Interviewer: How does a binder grip a surface where greasy isoleucine and leucine side chains lie among charges of both signs? That is the problem at this site on ribonuclease P protein component 1 from Candidatus Lokiarchaeota archaeon.

The target sequence is: MKIKPRNIINQKLIGLRVQVLSVHNNLPKWEGLIIDETKNLFIISEKNKKKEIRIPKNGNLFRFYVKNKIIEVNGSLLIGRPEYRIKMKRKY

The starting binder, a nanobody of 121 residues, is: QVQLVESGGGLVQPGGSLRLSCAASGITSDYYSMGWYRQAPGKQRELVARSYRSGYALYADSVKGRFTISRDNDKSTVYLQMNSLKPEDTAVYYCNIDEWSDDGYDLSNSWGQGTQVTVSS

Predicted starting complex, target first:
């Protein structure tokens, strides 16, 4: 399924490049590849780093790079275990 | 406390293969990653490969295409298949587990005692 703004909360996000920004000040904090996910966290491999970081979904904006598109999502909308989040009923 | 049992090291000729295994016991969370690091004498310990619950695998550039990491979540075991071995792969290989809670709190980070891999003709 093609990733679009309307369906991103139902998508498997592993492997997507993402920029993380604070919802408080909208400043960029991290950039990297999503390599794992829990209910409350993304595990991100930072560019040119050997160590992953654990980034809370809540309190951050996630700017996903999908082909030539940028999709920005408030992390609070991505809360949930990936196996349940992918199955969640979409809103109109 | 998580404990790690490593096996599979040994002496092999250049171009040969070895398969390392690392079994973990005492894991209390579904959220953990396991990986392999190596250290040659006088050198810093460096990442070789790491496997995540998601199925994602991270490799050092020097081993890409030659080494494959896999894991068996039912057995809490990680494997490193090492093909096309070179003398520069000679090192002690250490298994590591990093375990965290659903809310992201650190639970444990444990290392194995290491297994020697020697690549020499």
């Amino acid at each position: 399924m093609k990733i679009k703004p309307r369906n991103i909360i139902n998508q498997k996000l592993i492997g997507l490049r993402v920029q993380v920004l604070s919802v408080h000040n909208n400043l960029p904090k991290w950039e990297g590849l999503i390599i794992d996910e829990t209910k409350n966290l993304f595990i991100i491999s930072e560019k040119n780093k050997k160590k992953e970081i654990r980034i809370p979904k809540n309190g951050n904006l996630f700017r996903f790079y999908v082909k030539n598109k940028i999709i920005e999502v408030n992390g609070s909308l991505l809360i949930g275990r990936p196996e349940y989040r992918i199955k969640m009923k979409r809103k109109y | 406390q998580v404990q790690l049992v490593e096996s599979g090291g040994g002496l092999v000729q250049p171009g040969g293969s070895l398969r390392l295994s690392c079994a973990a016991s005492g894991i209390t969370s579904d959220y953990y990653s396991m990986g392999w690091y190596r250290q040659a004498p006088g050198k810093q310990r460096e990442l070789v490969a790491r496997s995540y619950r998601s199925g994602y695998a991270l490799y050092a550039d020097s081993v890409k295409g030659r080494f494959t990491i896999s894991r068996d979540n039912d057995k809490s075991t990680v494997y490193l298949q090492m093909n096309s071995l070179k003398p520069e792969d000679t090192a002690v290989y250490y298994c590591n587990i990093d375990e965290w809670s659903d809310d992201g709190y650190d639970l444990s980070n444990s290392w194995g005692q290491g297994t020697q891999v020697t690549v020499s003709s």

Designer: It has to cover the nonpolar patches without stranding the charges. Every structure and effect here comes from computational prediction, not measurement. Numbering runs sequentially along each chain, without an antibody scheme.

At the start, the binder's CDR1 loop rests Y31 on target T38. CDR2 lays Y52, R53, S54 and Y56 around target I35 and D36, while CDR3 meets target R54 with D98, W100 and D106.

Interviewer: Do the binder substitutions Y52N and G104E reduce binding to the target?

Designer: Yes, predicted binding falls sharply. In CDR2, Y52 lies against target I35, D36 and E52 and hydrogen bonds to E52, while G104 in CDR3 grazes target L41 and R54. The variant cannot be placed reliably, so its contacts are unknown. Losing the ring or crowding the glycine's position could each be costly. The start remains the parent sequence, the best so far, on which the next design is built.

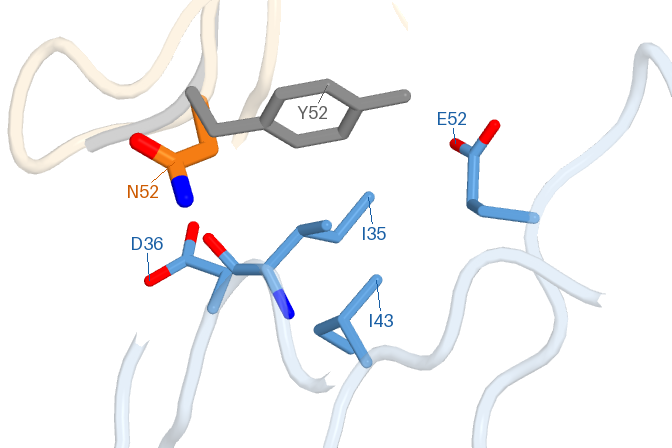
Y52N is shown with the variant laid onto the earlier pose, the old side chain gray, the new one orange, and target I35, D36, I43 and E52 blue. Only one of the repeated predictions is pictured each time, with dashes for its possible hydrogen bonds; some don't hold up in repeat predictions, and the text doesn't count them.

Interviewer: Should Y56K with D106E be considered a downgrade from the parent sequence?

Designer: Yes, a predicted downgrade, and neither is kept. Y56 in CDR2 covers target I14, L33 and I35, and D106 in CDR3 forms a salt bridge with target R54. The new pose is uncertain. Since glutamate preserves the charge, I suspect the lysine, a poor match for a hydrophobic patch.

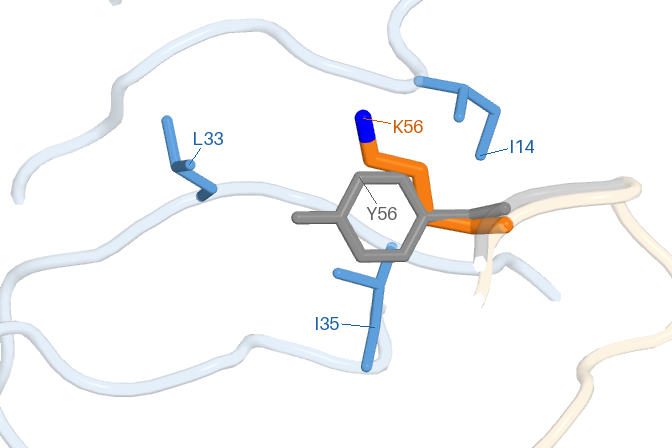
Y56K is shown beside target I14, L33 and I35.

Interviewer: Is complex formation favoured or disfavoured by D30Y and W100E?

Designer: Favoured in the prediction, and this becomes the parent sequence. In CDR1, D30 only brushes target R81, whereas Y30 rests against it and hydrogen bonds to target E83. In CDR3, W100's packing against target I43 and R54 gives way to a salt bridge from E100 to target R81.

The pose also shifts: binder Y31 gains packing and a hydrogen bond with target D36, and the G104 backbone bonds to target N40. Both new side chains plausibly suit the arginine, one covering it and the other answering its charge, but their shares cannot be separated.

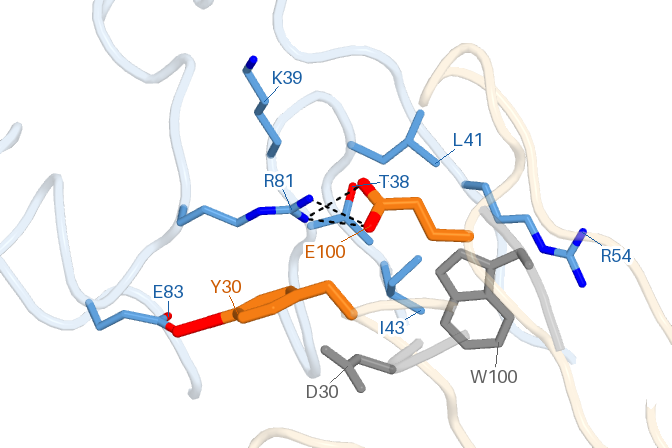
W100E and D30Y are shown with target T38, K39, L41, I43, R54, R81 and E83.

Interviewer: Good or bad for binding: Y56I with G104L?

Designer: Bad, by a wide predicted margin. In the parent sequence, Y56 covers target L33 and I35, and G104 makes that backbone bond to target N40. No dependable pose emerges for the variant. Isoleucine may lack the ring's breadth, or leucine may disturb a loop shape that glycine allows.

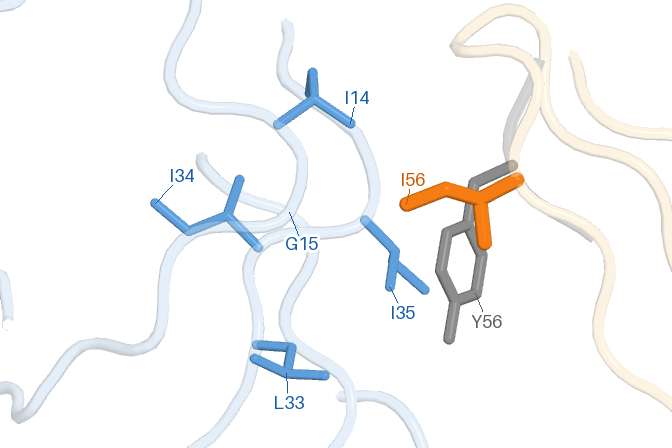
Y56I is shown with target I14, G15, L33, I34 and I35.

Interviewer: Consider Y30D with L107I. Does the pair raise, lower or preserve binding?

Designer: It lowers predicted binding greatly. The reversion removes the tyrosine that engages target R81 and E83, and L107I reshapes a CDR3 side chain lying against target R54. The new arrangement is too uncertain to read, though an aspartate near target E83 could be repelled.

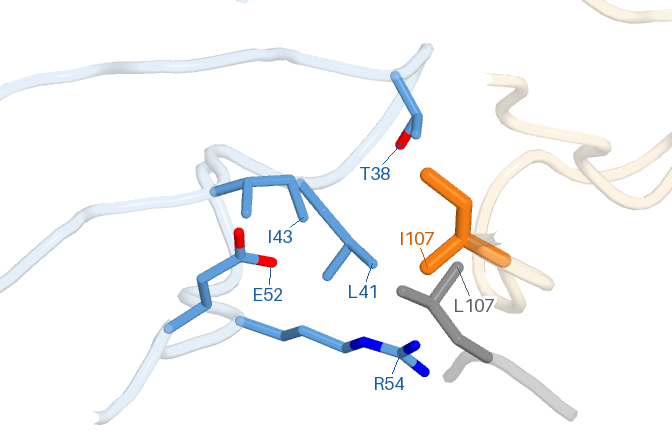
L107I is shown with target T38, L41, I43, E52 and R54.

Interviewer: Can Y31N with L107M be regarded as beneficial for engaging the target?

Designer: No, it is predicted to be strongly detrimental. Binder Y31 sits against target D36 and T38 and hydrogen bonds to D36, while L107 leans on target R54. The variant has no trustworthy pose. Asparagine is probably too short to do the tyrosine's work, but methionine may contribute to the loss.

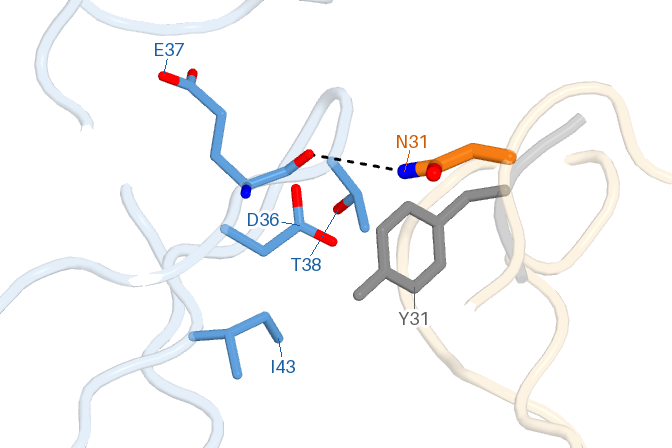
Y31N is shown beside target D36, E37, T38 and I43.

Interviewer: Do Y56W, D98N and S101R together reduce binding?

Designer: No, they increase predicted binding, and all three enter the parent sequence. W56 keeps the tyrosine's contacts with target L33 and I35 and extends to G15. In CDR3, D98 has a salt bridge to target R54 but sits near the like charge of target E52. Neutral N98 hydrogen bonds to R54 without that conflict. Neither serine nor arginine at binder position 101 makes steady contact. Broader coverage and less repulsion are both reasonable explanations.

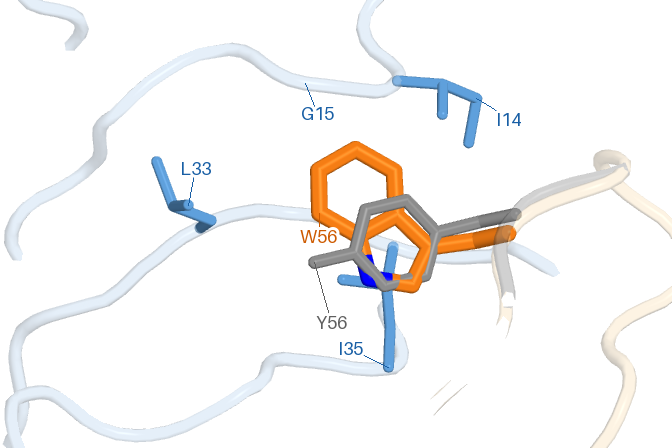
Y56W is shown with target I14, G15, L33 and I35.

Interviewer: Is the design with S33V and D106P a downgrade?

Designer: No, a predicted upgrade, and both are carried forward. In CDR1, S33 has no steady contact and V33 just brushes target R54. P106 gives up the aspartate's salt bridge to R54 and makes no lasting contact itself.

Those local changes hardly explain a gain, but the pose moves. Binder E100 now pairs with target R54, binder R50 pairs with target E52, and Y31 reaches target I43. Some contacts go, including N98's bond to R54. Proline may restrain CDR3 in a useful shape, though valine could matter too.

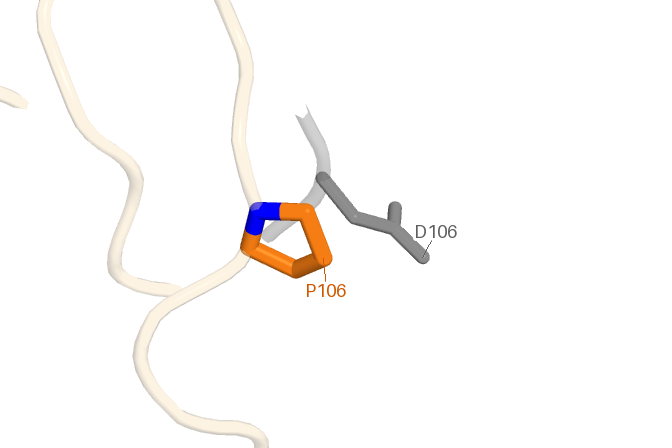
D106P is shown with the old binder laid onto the new pose and no target residue close enough to draw.

Interviewer: Do Y30D and W56Y favour or disfavour the complex?

Designer: They strongly disfavour it in the prediction. Y30 lies against target R81 and E83 and bonds to E83, while D30 holds neither. W56 by now spans target I14, G15, L33 and I35, while Y56 covers only I35. Binder R53 also loses a salt bridge to E83. New hydrogen bonds form elsewhere, but apparently cannot make up for these losses.

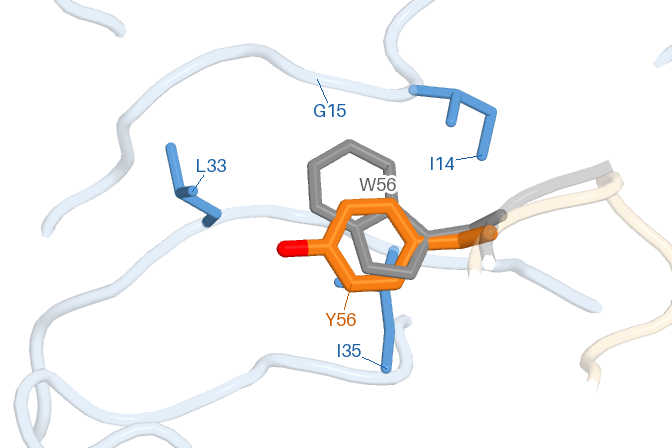
W56Y is shown against target I14, G15, L33 and I35.

Interviewer: Good or bad for binding: T28I with E99Q?

Designer: Neither, as predicted binding is about the same, and the parent sequence stays. Binder positions 28 in CDR1 and 99 in CDR3 make no steady target contact before or after, which probably explains the tolerance.

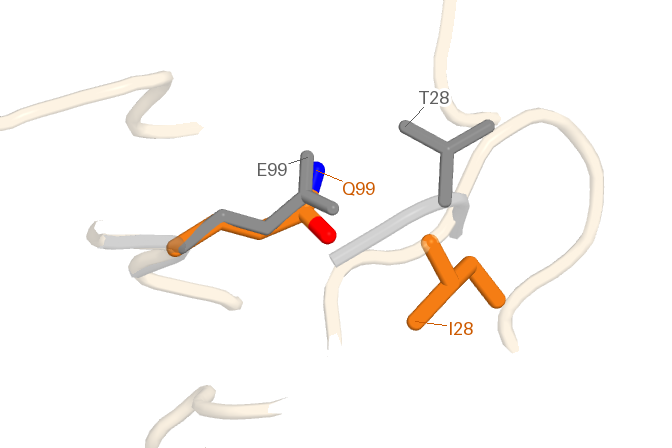
T28I and E99Q are shown with no target residue near enough to draw.

Interviewer: Consider S54H with D102A. Is binding raised, lowered or preserved?

Designer: Lowered, in the prediction. In CDR2, S54 nestles against target I14 and D36, bonds to the target's I35 backbone, and uses its own backbone to bond to D36. H54 adds contact with target P82 and bonds to D36 and E83, but lacks the I35 bond.

In CDR3, D102 rests on target T38 and K39, hydrogen bonds to both, and forms a salt bridge with target R81. A102 retains only its backbone bond to T38. The histidine's new contacts seem not to repay what the pair gives up.

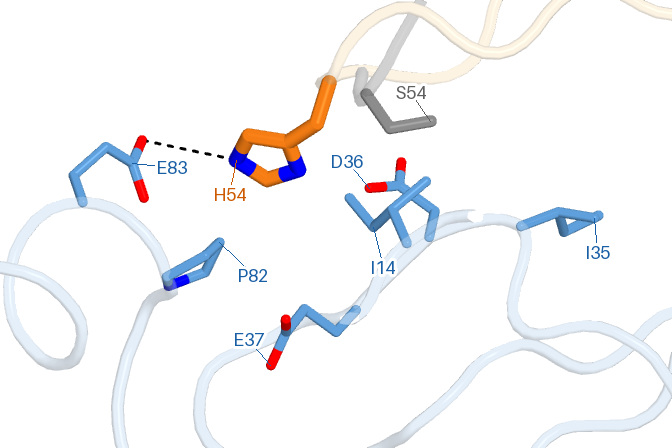
S54H is shown with target I14, I35, D36, E37, P82 and E83.

Interviewer: Can Y31H with D102Q be called beneficial?

Designer: No, the computed effect is severely detrimental. H31 keeps the bond to target D36 and the contact with T38, but loses the tyrosine's packing against D36 and I43. Q102 keeps the hydrogen bonds to target T38 and K39 and adds a backbone bond with N40, yet touches R81 without a salt bridge. I infer that hydrogen bonds alone do not replace the larger ring, the charge, or both.

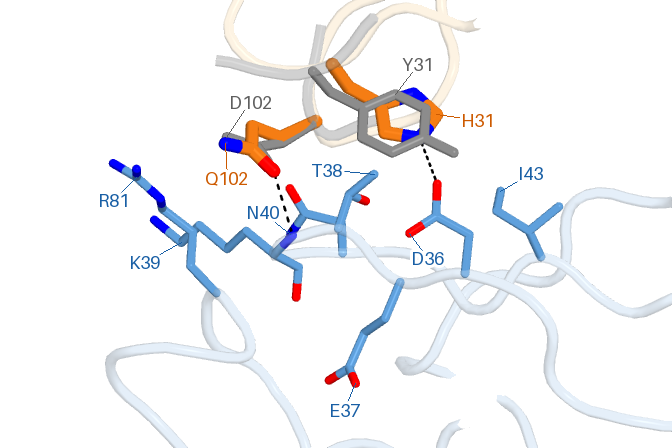
D102Q and Y31H are shown with target D36, E37, T38, K39, N40, I43 and R81.

Interviewer: Do Y30K and G104S reduce binding?

Designer: Yes, the predicted reduction is large. In the parent sequence, Y30 engages target R81 and E83, and G104 skims target L41. The variant's placement is unresolved. Lysine might be repelled by R81, and even serine might restrict the loop at position 104.

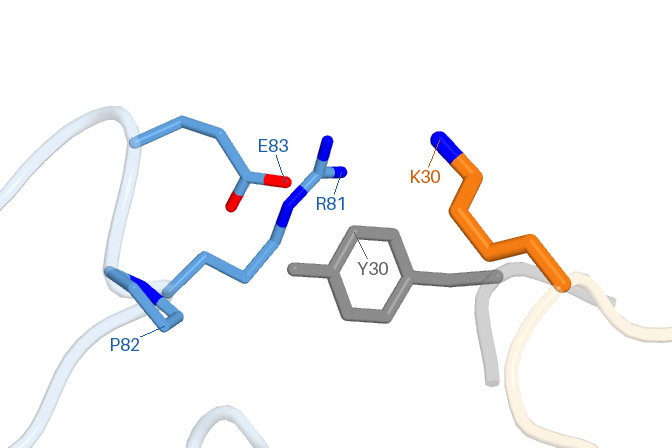
Y30K is shown beside target R81, P82 and E83.

Interviewer: Should S54N with L58F count as a downgrade?

Designer: Yes, a predicted downgrade. N54 still rests against target I14 and D36 and bonds to D36, but like histidine it misses the serine's bond to the I35 backbone. Also in CDR2, L58 lies against target K50, while F58 finds no stable partner. Either loss could be responsible.

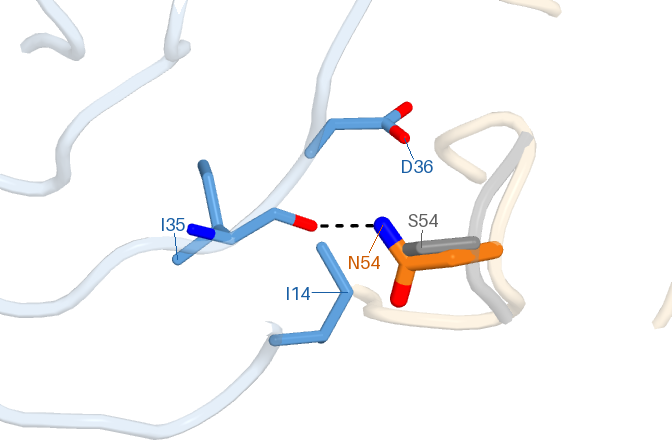
S54N is shown with target I14, I35 and D36.

Interviewer: Is complex formation favoured or disfavoured by Y52H and G104R?

Designer: Heavily disfavoured, as modelled. H52 retains the tyrosine's contacts with target I35, D36 and E52, including the hydrogen bond, and R104 loses only a glancing touch on target L41, so local contacts explain little. Elsewhere, binder Y31 loses its bond to target D36, W56 leaves target L33, and D102 loses its backbone bond to target T38. That suggests a disturbance spreading across all three loops.

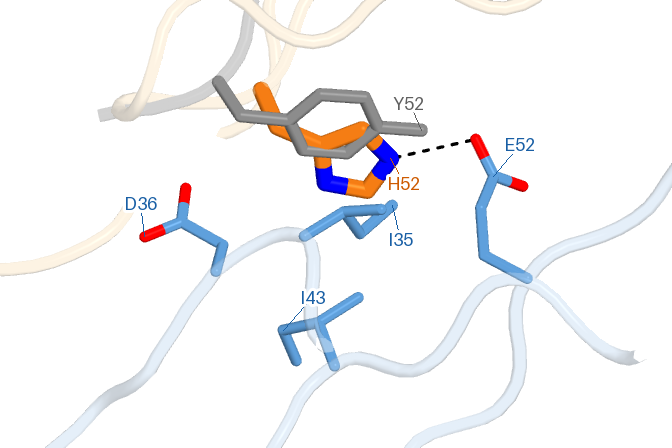
Y52H is shown with target I35, D36, I43 and E52.

Interviewer: Good or bad for binding: V33S with D102L?

Designer: Bad, with a large predicted loss and no reliable pose. Binder V33 has only slight contact with target R54, whereas D102 engages target T38, K39 and R81. Leucine cannot pair with the arginine's charge, making it my likelier suspect, although the reversion to serine may also cost something.

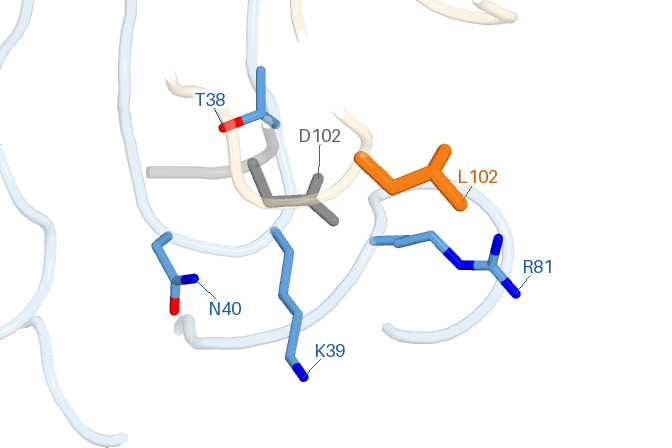
D102L is shown beside target T38, K39, N40 and R81.

Interviewer: Which design is best overall?

Designer: The one carrying D30Y, S33V, Y56W, D98N, W100E, S101R and D106P. It is predicted to bind far better than the start, and its interface is modelled with confidence.

Its sequence is: QVQLVESGGGLVQPGGSLRLSCAASGITSYYYVMGWYRQAPGKQRELVARSYRSGWALYADSVKGRFTISRDNDKSTVYLQMNSLKPEDTAVYYCNINEERDDGYPLSNSWGQGTQVTVSS

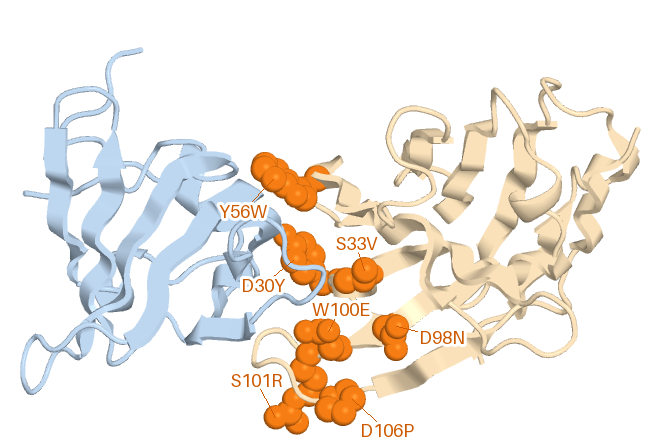
The whole final complex is shown with the target pale blue, the binder pale orange, and side chains that differ from the start as orange spheres.

Interviewer: What does this target want from a binder?

Designer: The predictions favour broad aromatic side chains: W56 over the target's I14, G15, L33 and I35 patch, and tyrosines at 30, 31 and 52 that combine packing with hydrogen bonds to target E83, D36 and E52, respectively. They favour a small serine at 54, reaching the target's I35 backbone. Around these, charges are matched: binder D102 with target R81, E100 with R54, R50 with E52, R53 with E83, and framework D61 with K50, which binder L58 also touches.

They lean against shrinking those rings or exchanging them for charges, enlarging S54, removing the acid at 102, or replacing G104. Because the substitutions come in groups, each single preference is an inference, but together they point to aromatic coverage with complementary charges around it.